# A nanobody against a BrnT family toxin

Target, a BrnT family toxin from Alphaproteobacteria: MDVEYDEDKRRRILAERGLDVALAAEIWEGPHLDFPDMRQDYRENRIVTVGYIGARLAIVVWTERGSRRRVISMRKANEREKRKYAPDLAGRD

Starting nanobody, numbered sequentially along the chain: QVQLVETGGGSVQAGDSLTLSCAASERISRFYFIGWYRQVPGKEREPVAALDPRHGSTNYADSVEGRFTISRDNAKNTMYLRMSSLKPEDTAVYYCAAKGLTSSGRSKYYWGQGTQVTVSS

Predicted structure:
Amino acid sequence: MDVEYDEDKRRRILAERGLDVALAAEIWEGPHLDFPDMRQDYRENRIVTVGYIGARLAIVVWTERGSRRRVISMRKANEREKRKYAPDLAGRD
Amino acid sequence: QVQLVETGGGSVQAGDSLTLSCAASERISRFYFIGWYRQVPGKEREPVAALDPRHGSTNYADSVEGRFTISRDNAKNTMYLRMSSLKPEDTAVYYCAAKGLTSSGRSKYYWGQGTQVTVSS
Repeated sequence: MDVEYDEDKRRRILAERGLDVALAAEIWEGPHLDFPDMRQDYRENRIVTVGYIGARLAIVVWTERGSRRRVISMRKANEREKRKYAPDLAGRD
Repeated sequence: QVQLVETGGGSVQAGDSLTLSCAASERISRFYFIGWYRQVPGKEREPVAALDPRHGSTNYADSVEGRFTISRDNAKNTMYLRMSSLKPEDTAVYYCAAKGLTSSGRSKYYWGQGTQVTVSS
């Protein structure tokens, strides 16, 4: 899977949050949840994905760009989000 | 062609409950999410509740969390929104929606016709 992102924003997120947007594809390689962005702020077509990058539960906001996924933002899940979503992702098929 | 058909709208009193249904013409498991949006006249359509059909996981707008419950019945390709403790500010047209990623990487929204919910004080 190919992702794209703003390189300046990648550098800021890496410096500020210790997360590398270039690794965002990992979130779709394992268990993950997809929702519409419930915030009233900005853009139709934004998707929020909850899943793992390494062992960390992360939140990626993205939009479609042809066959690529444009990553808009990426952060670690907070404690409330971990309690809410980690059990769902631990569900076994 | 995906078709979504809402039922269950109507007029109720504040504090009452109401359940909306949305029947889909295709398997709901094919979508990123399925959900409900609402629109108050003069405002933009806003998401209310969504469900990931693969895991059954849910997410809600802050204004309805704790009062509304989204659920599904995969065998009937039907989604539900149970609304309790209704308030006048919940008055809106409610739309069933689904969003899925096509093979080209584009997503597409599919919308129902809308159903009116009116909550009187």

Every structure and binding outcome here comes from prediction rather than measurement.

## Round 1: H55Q

Binder H55, in CDR2, becomes glutamine. Its contacts are unknown, since the starting design cannot be placed reliably on the target. Computationally, the variant binds less well than the parent sequence, and the change is dropped. Its placement is also uncertain, so no contact explains the difference.

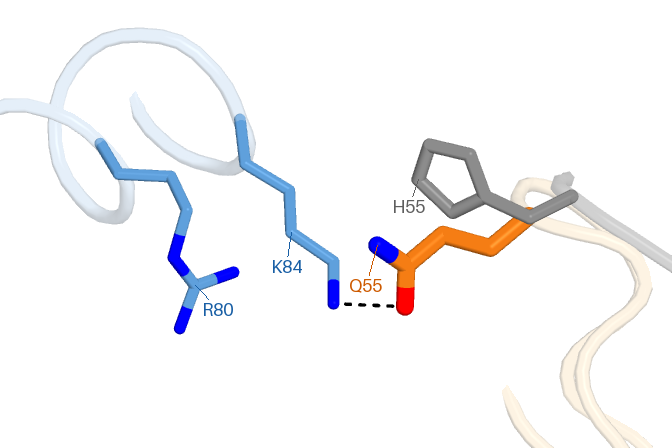
H55Q near target R80 and K84, with the old side chain gray, the new one orange and target residues blue. These views use one predicted model apiece and draw its polar contacts as dashes; the discussion ignores those that don't recur across predictions.

## Round 2: G105H + R106H

Two CDR3 residues with no established contacts become histidines. The predicted interface is about as good as the parent's, and the parent stays. The binding mode remains unresolved, so little can be inferred about either position.

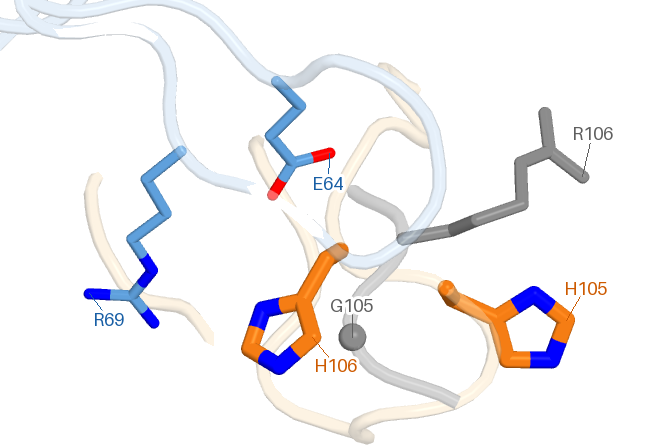
G105H + R106H near target E64 and R69.

## Round 3: D52N + H55V

In CDR2, still without known partners, an acid becomes its neutral amide and histidine becomes valine. Predicted binding improves, and this variant becomes the parent sequence.

The complex now has a defined arrangement, with binder N52 against target L33 and binder V55 against target D88. Removing a negative charge may ease the approach to a surface bearing target D34 and D88, while valine offers compact packing. Neither change can be credited alone.

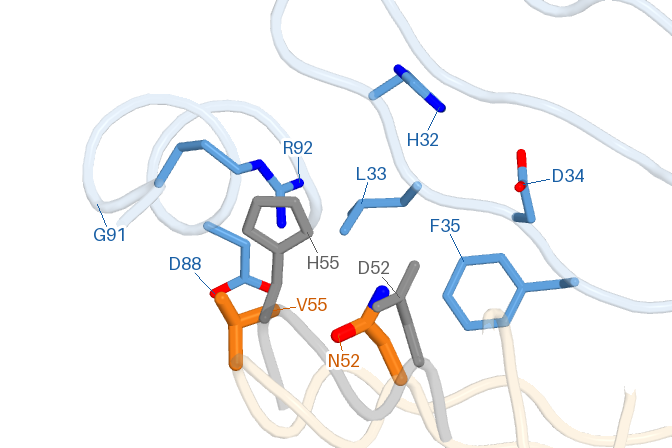
D52N + H55V with target L33, D34, F35 and D88.

## Round 4: F33Y

Binder F33, in CDR1, rests against target D34, F35, P36 and I47. Tyrosine adds a hydroxyl to its ring. In the model, this variant binds far less well than the parent and is discarded. It no longer has a reliable position on the target. The largely nonpolar patch probably lacks either room or a hydrogen-bond partner for the hydroxyl.

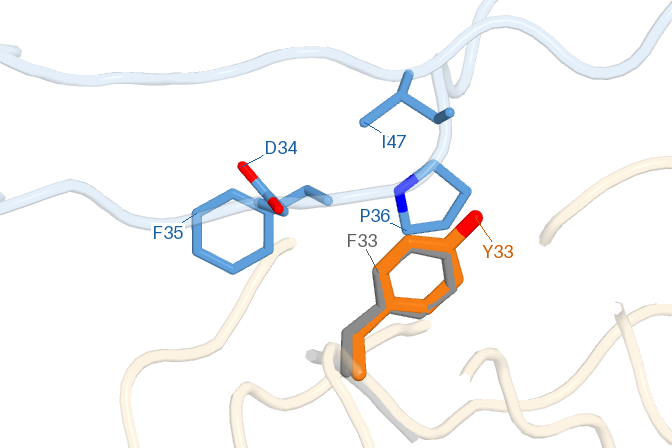
F33Y with target D34, F35, P36 and I47.

## Round 5: F33R

The same ring, lying on target D34 through P36 and I47, gives way to arginine. The predicted interface is much poorer, so F33 stays. No dependable binding mode remains. Although target D34 is a potential charge partner, a flexible cation seems a poor substitute for a flat hydrophobic ring here.

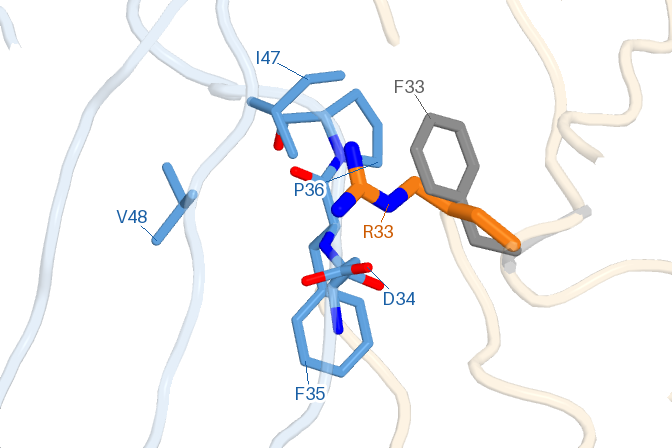
F33R with target D34, F35, P36, I47 and V48.

## Round 6: Y32H

Binder Y32, in CDR1, only grazes target D34. With histidine in its place, predicted binding is essentially unaltered, and the parent is kept. The new ring makes the same glancing contact, suggesting that this position lies at the rim and contributes little.

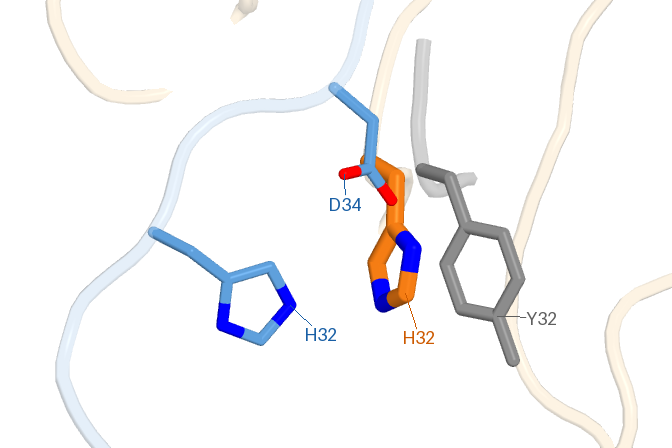
Y32H with target H32 and D34.

## Round 7: N59W

Binder N59, in CDR2, lies against target F35 and M38 and is replaced by tryptophan. Computationally, the variant compares very unfavorably with the parent and is set aside. Its placement becomes uncertain. Hydrophobic neighbors might seem to invite an indole, but the space that holds asparagine is probably too small for it.

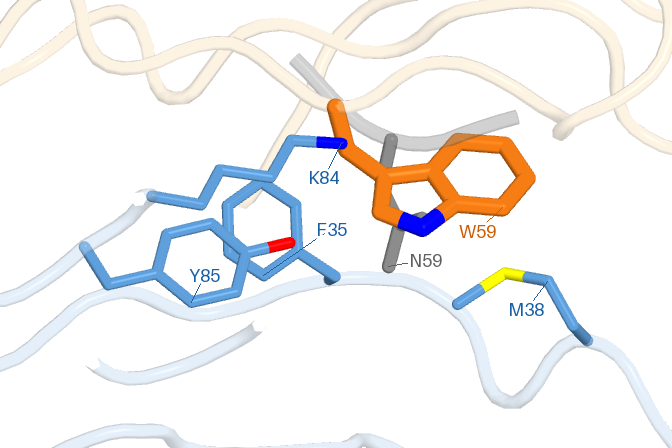
N59W with target F35, M38, K84 and Y85.

## Round 8: A50M

The methyl group of binder A50, in CDR2, touches target P36. Methionine lengthens this side chain. The predicted interface is far worse, and alanine is retained. The model loses its defined arrangement, plausibly because the longer chain holds apart two closely fitted surfaces.

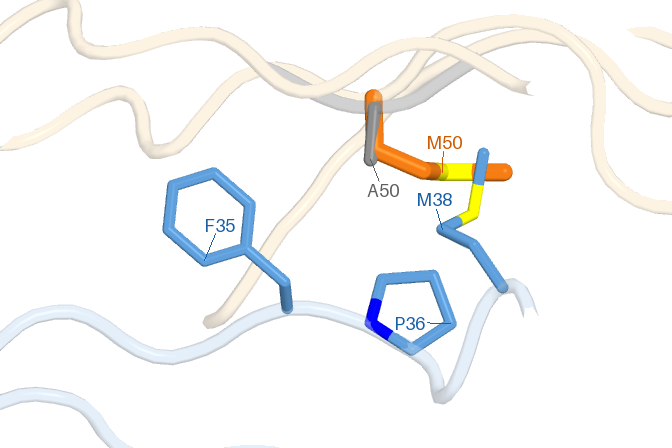
A50M with target F35, P36 and M38.

## Round 9: F33V + Y109T

Two binder rings become small, branched residues: F33, which covers target D34 through P36 and I47, and Y109 in CDR3, which leans on target N45. Predicted binding falls sharply, and neither change is kept. The variant has no settled position. Both changes remove packing surface, a likely cause, but their shares cannot be separated.

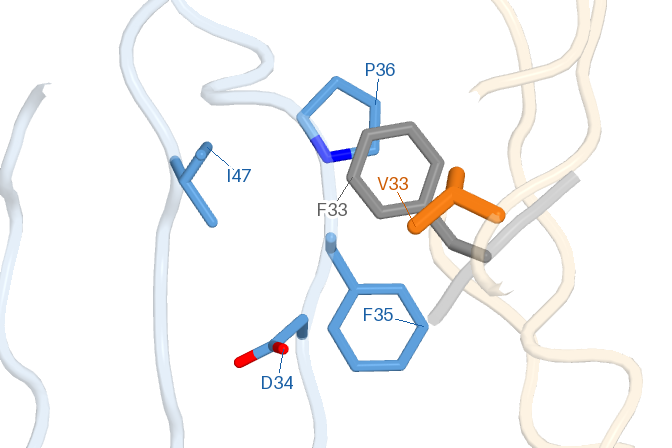
F33V, one of the two changes, with target D34, F35, P36 and I47.

## Round 10: S57G

Binder S57, in CDR2, forms a hydrogen bond with target D88. Glycine removes its side chain. The variant is computed to bind much less well than the parent, which stays. The complex is no longer well defined. Glycine both deletes the hydroxyl and frees the backbone, so the loss may reflect a looser loop as much as a missing bond.

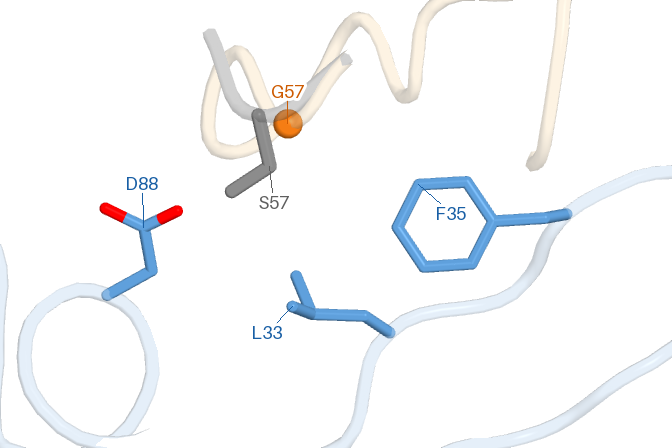
S57G with target L33, F35 and D88.

## Round 11: N52Y

Binder N52, which touches target L33, becomes tyrosine. The modelled interface is far poorer, and the change is discarded. The variant cannot be placed with confidence. The large ring may crowd the target strand that begins at L33 or disturb the shape of CDR2.

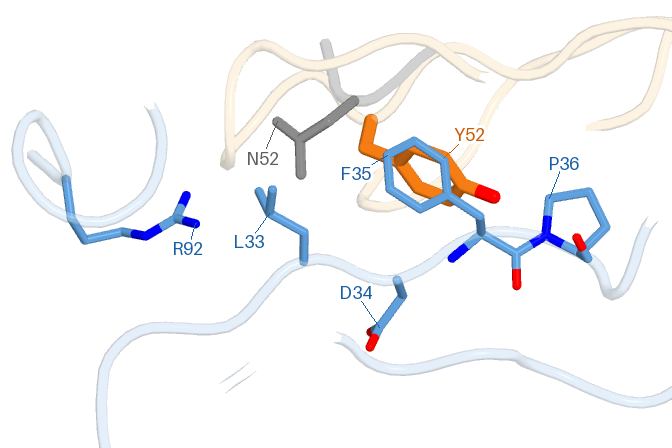
N52Y with target L33, D34, F35 and P36.

## Round 12: F33Y + N52D

Binder F33, on target D34 through P36 and I47, gains a hydroxyl, while binder N52, beside target L33, reverts to aspartate. Predicted binding is greatly reduced, and the parent is retained. No clear binding mode emerges. F33Y alone has a similar effect, so this round does not reveal what the restored charge costs.

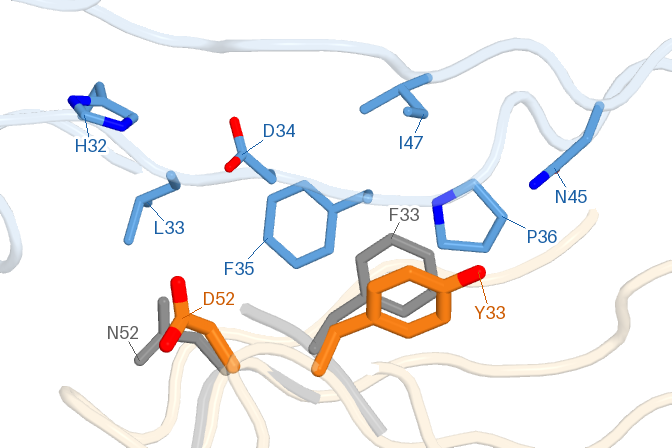
F33Y + N52D with target L33, D34, F35, P36 and I47.

## Round 13: Y109R

Binder Y109, resting on target N45, becomes arginine. Computationally, the variant falls far short of the parent and is dropped. Its position on the target is unresolved. As with the threonine tried here in round 9, the ring is gone, and its broad face may be what supports this contact or the CDR3 conformation.

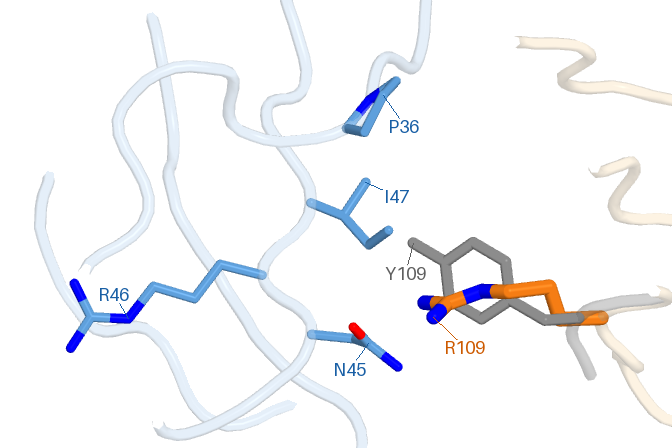
Y109R with target P36, N45, R46 and I47.

## Round 14: V55N + N59W

Binder V55, against target D88, becomes asparagine, and binder N59, against target F35 and M38, becomes tryptophan. The predicted interface is much worse, so both changes are discarded. The arrangement is again uncertain. N59W is enough by itself for such a loss, leaving the effect of V55N unknown.

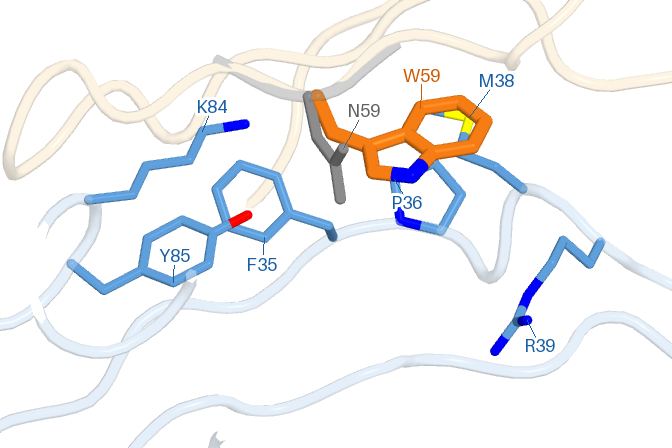
N59W, one of the two changes, with target F35, M38, K84 and Y85.

## Round 15: K99F

Binder K99, in CDR3, lies along target I47 and forms a salt bridge with target E64. Phenylalanine replaces it. Predicted binding is enhanced, and the variant becomes the parent sequence.

F99 keeps the contact with target I47 and adds target W62. Covering these hydrophobic residues appears to be worth more than the salt bridge, whose charges pay a price for shedding water.

Other contacts shift too. Binder Y32 settles against target H32 and D34, and binder R54 forms a hydrogen bond to the backbone of target D88. Binder N52 leaves target L33, while binder S57 and T58 lose their hydrogen bonds to target D88 and K84, respectively. The S57 bond is thus dispensable in this background.

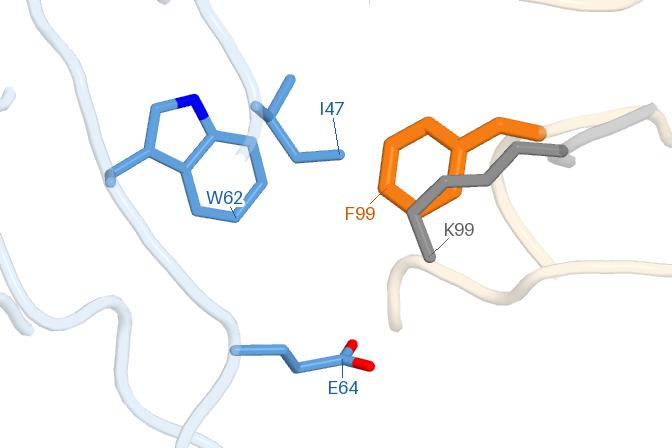
K99F with target I47, W62 and E64.

## Round 16: R54Q

Binder R54, in CDR2, with its hydrogen bond to the backbone of target D88, becomes glutamine. The variant is computed to bind comparably to the parent, which is kept. Q54 merely brushes target R92, so the lost bond probably adds little, as is common for bonds exposed to water.

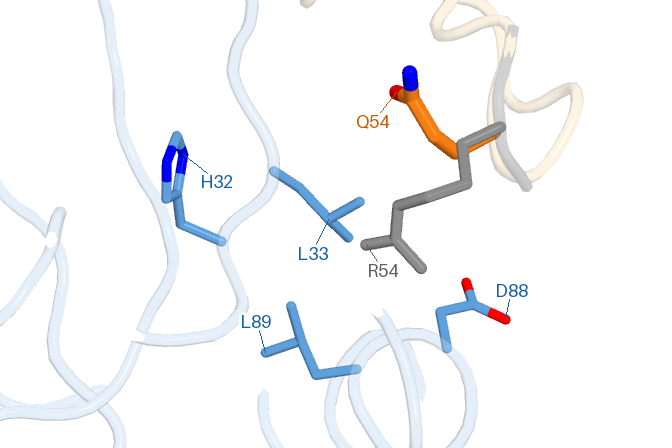
R54Q with target H32, L33, D88 and L89.

## Round 17: S107L

Binder S107, in CDR3, forms a hydrogen bond with target R69 and is replaced by leucine. The predicted interface is far better than the parent's, and the change is carried forward.

L107 nestles against target W62, E64 and R69, and its backbone forms a hydrogen bond with that of target G66. Binder R106 now touches target G66, binder Y109 reaches target E64, and binder N59 gains a hydrogen bond to target Y85. The contacts that binder Y32 and R54 gained in round 15 disappear.

Leucine probably fills a hollow lined by the tryptophan ring and the hydrocarbon stems of the two charged residues, anchoring CDR3 more firmly than serine can.

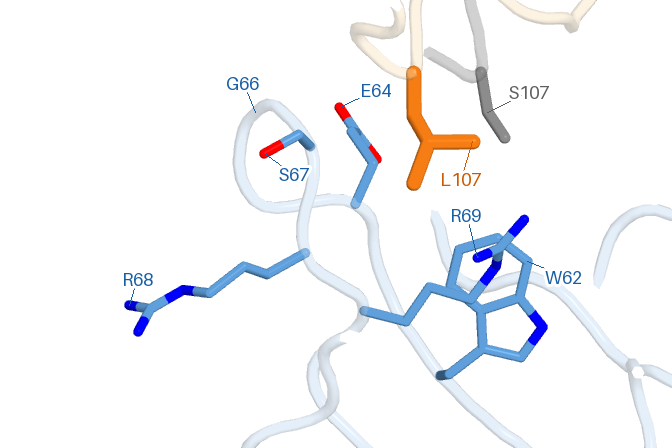
S107L with target W62, E64, G66 and R69.

## Round 18: V55F

Binder V55, still against target D88, becomes phenylalanine. Predicted binding is about the same, so valine stays. F55 touches target L33 and L89 as well as D88. The position evidently has room for a ring, but the contacts do not explain why the extra packing brings no gain.

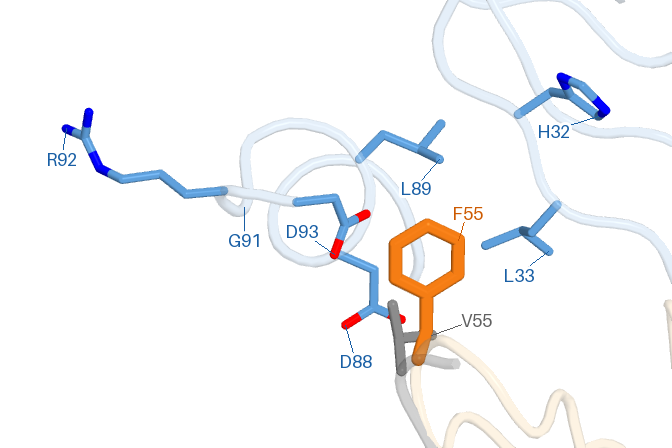
V55F with target L33, D88 and L89.

## The final design

The best design overall carries D52N + H55V + K99F + S107L. It is predicted to bind far better than the starting nanobody, with a confidently modelled interface.

Final sequence: QVQLVETGGGSVQAGDSLTLSCAASERISRFYFIGWYRQVPGKEREPVAALNPRVGSTNYADSVEGRFTISRDNAKNTMYLRMSSLKPEDTAVYYCAAFGLTSSGRLKYYWGQGTQVTVSS

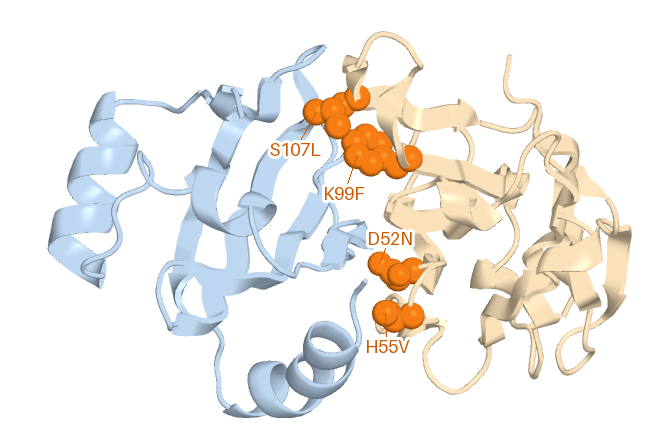
The whole final complex, with the target pale blue, the binder pale orange and the side chains that differ from the start as orange spheres.

## What this target asks of a binder

The predictions favor close, mostly hydrophobic packing on two adjoining patches. The first runs from target D34 to M38 and includes I47. Binder F33 covers much of it, while binder A50 and the framework residues Y37 and P47 surround target P36. Phenylalanine is preferred at binder position 33, a small side chain at 50, and a compact polar one at 59, where asparagine touches target F35 and bonds to target Y85.

The second patch centers on target W62, flanked by I47, E64 and R69. Here the models favor an aromatic ring at binder position 99, leucine at 107 and tyrosine at 109. The first two are predicted to outperform residues that make a salt bridge or hydrogen bond, so nearby target charges need not call for polar partners.

Elsewhere in CDR2, the predictions support N52 and V55 as a pair, along with serine at 57. Binder positions 32, 54 and 55 each accept a substitution with little computed effect. The changes to avoid are a hydroxyl or charge at 33, added bulk at 50, 52 or 59, glycine at 57 and arginine at 109.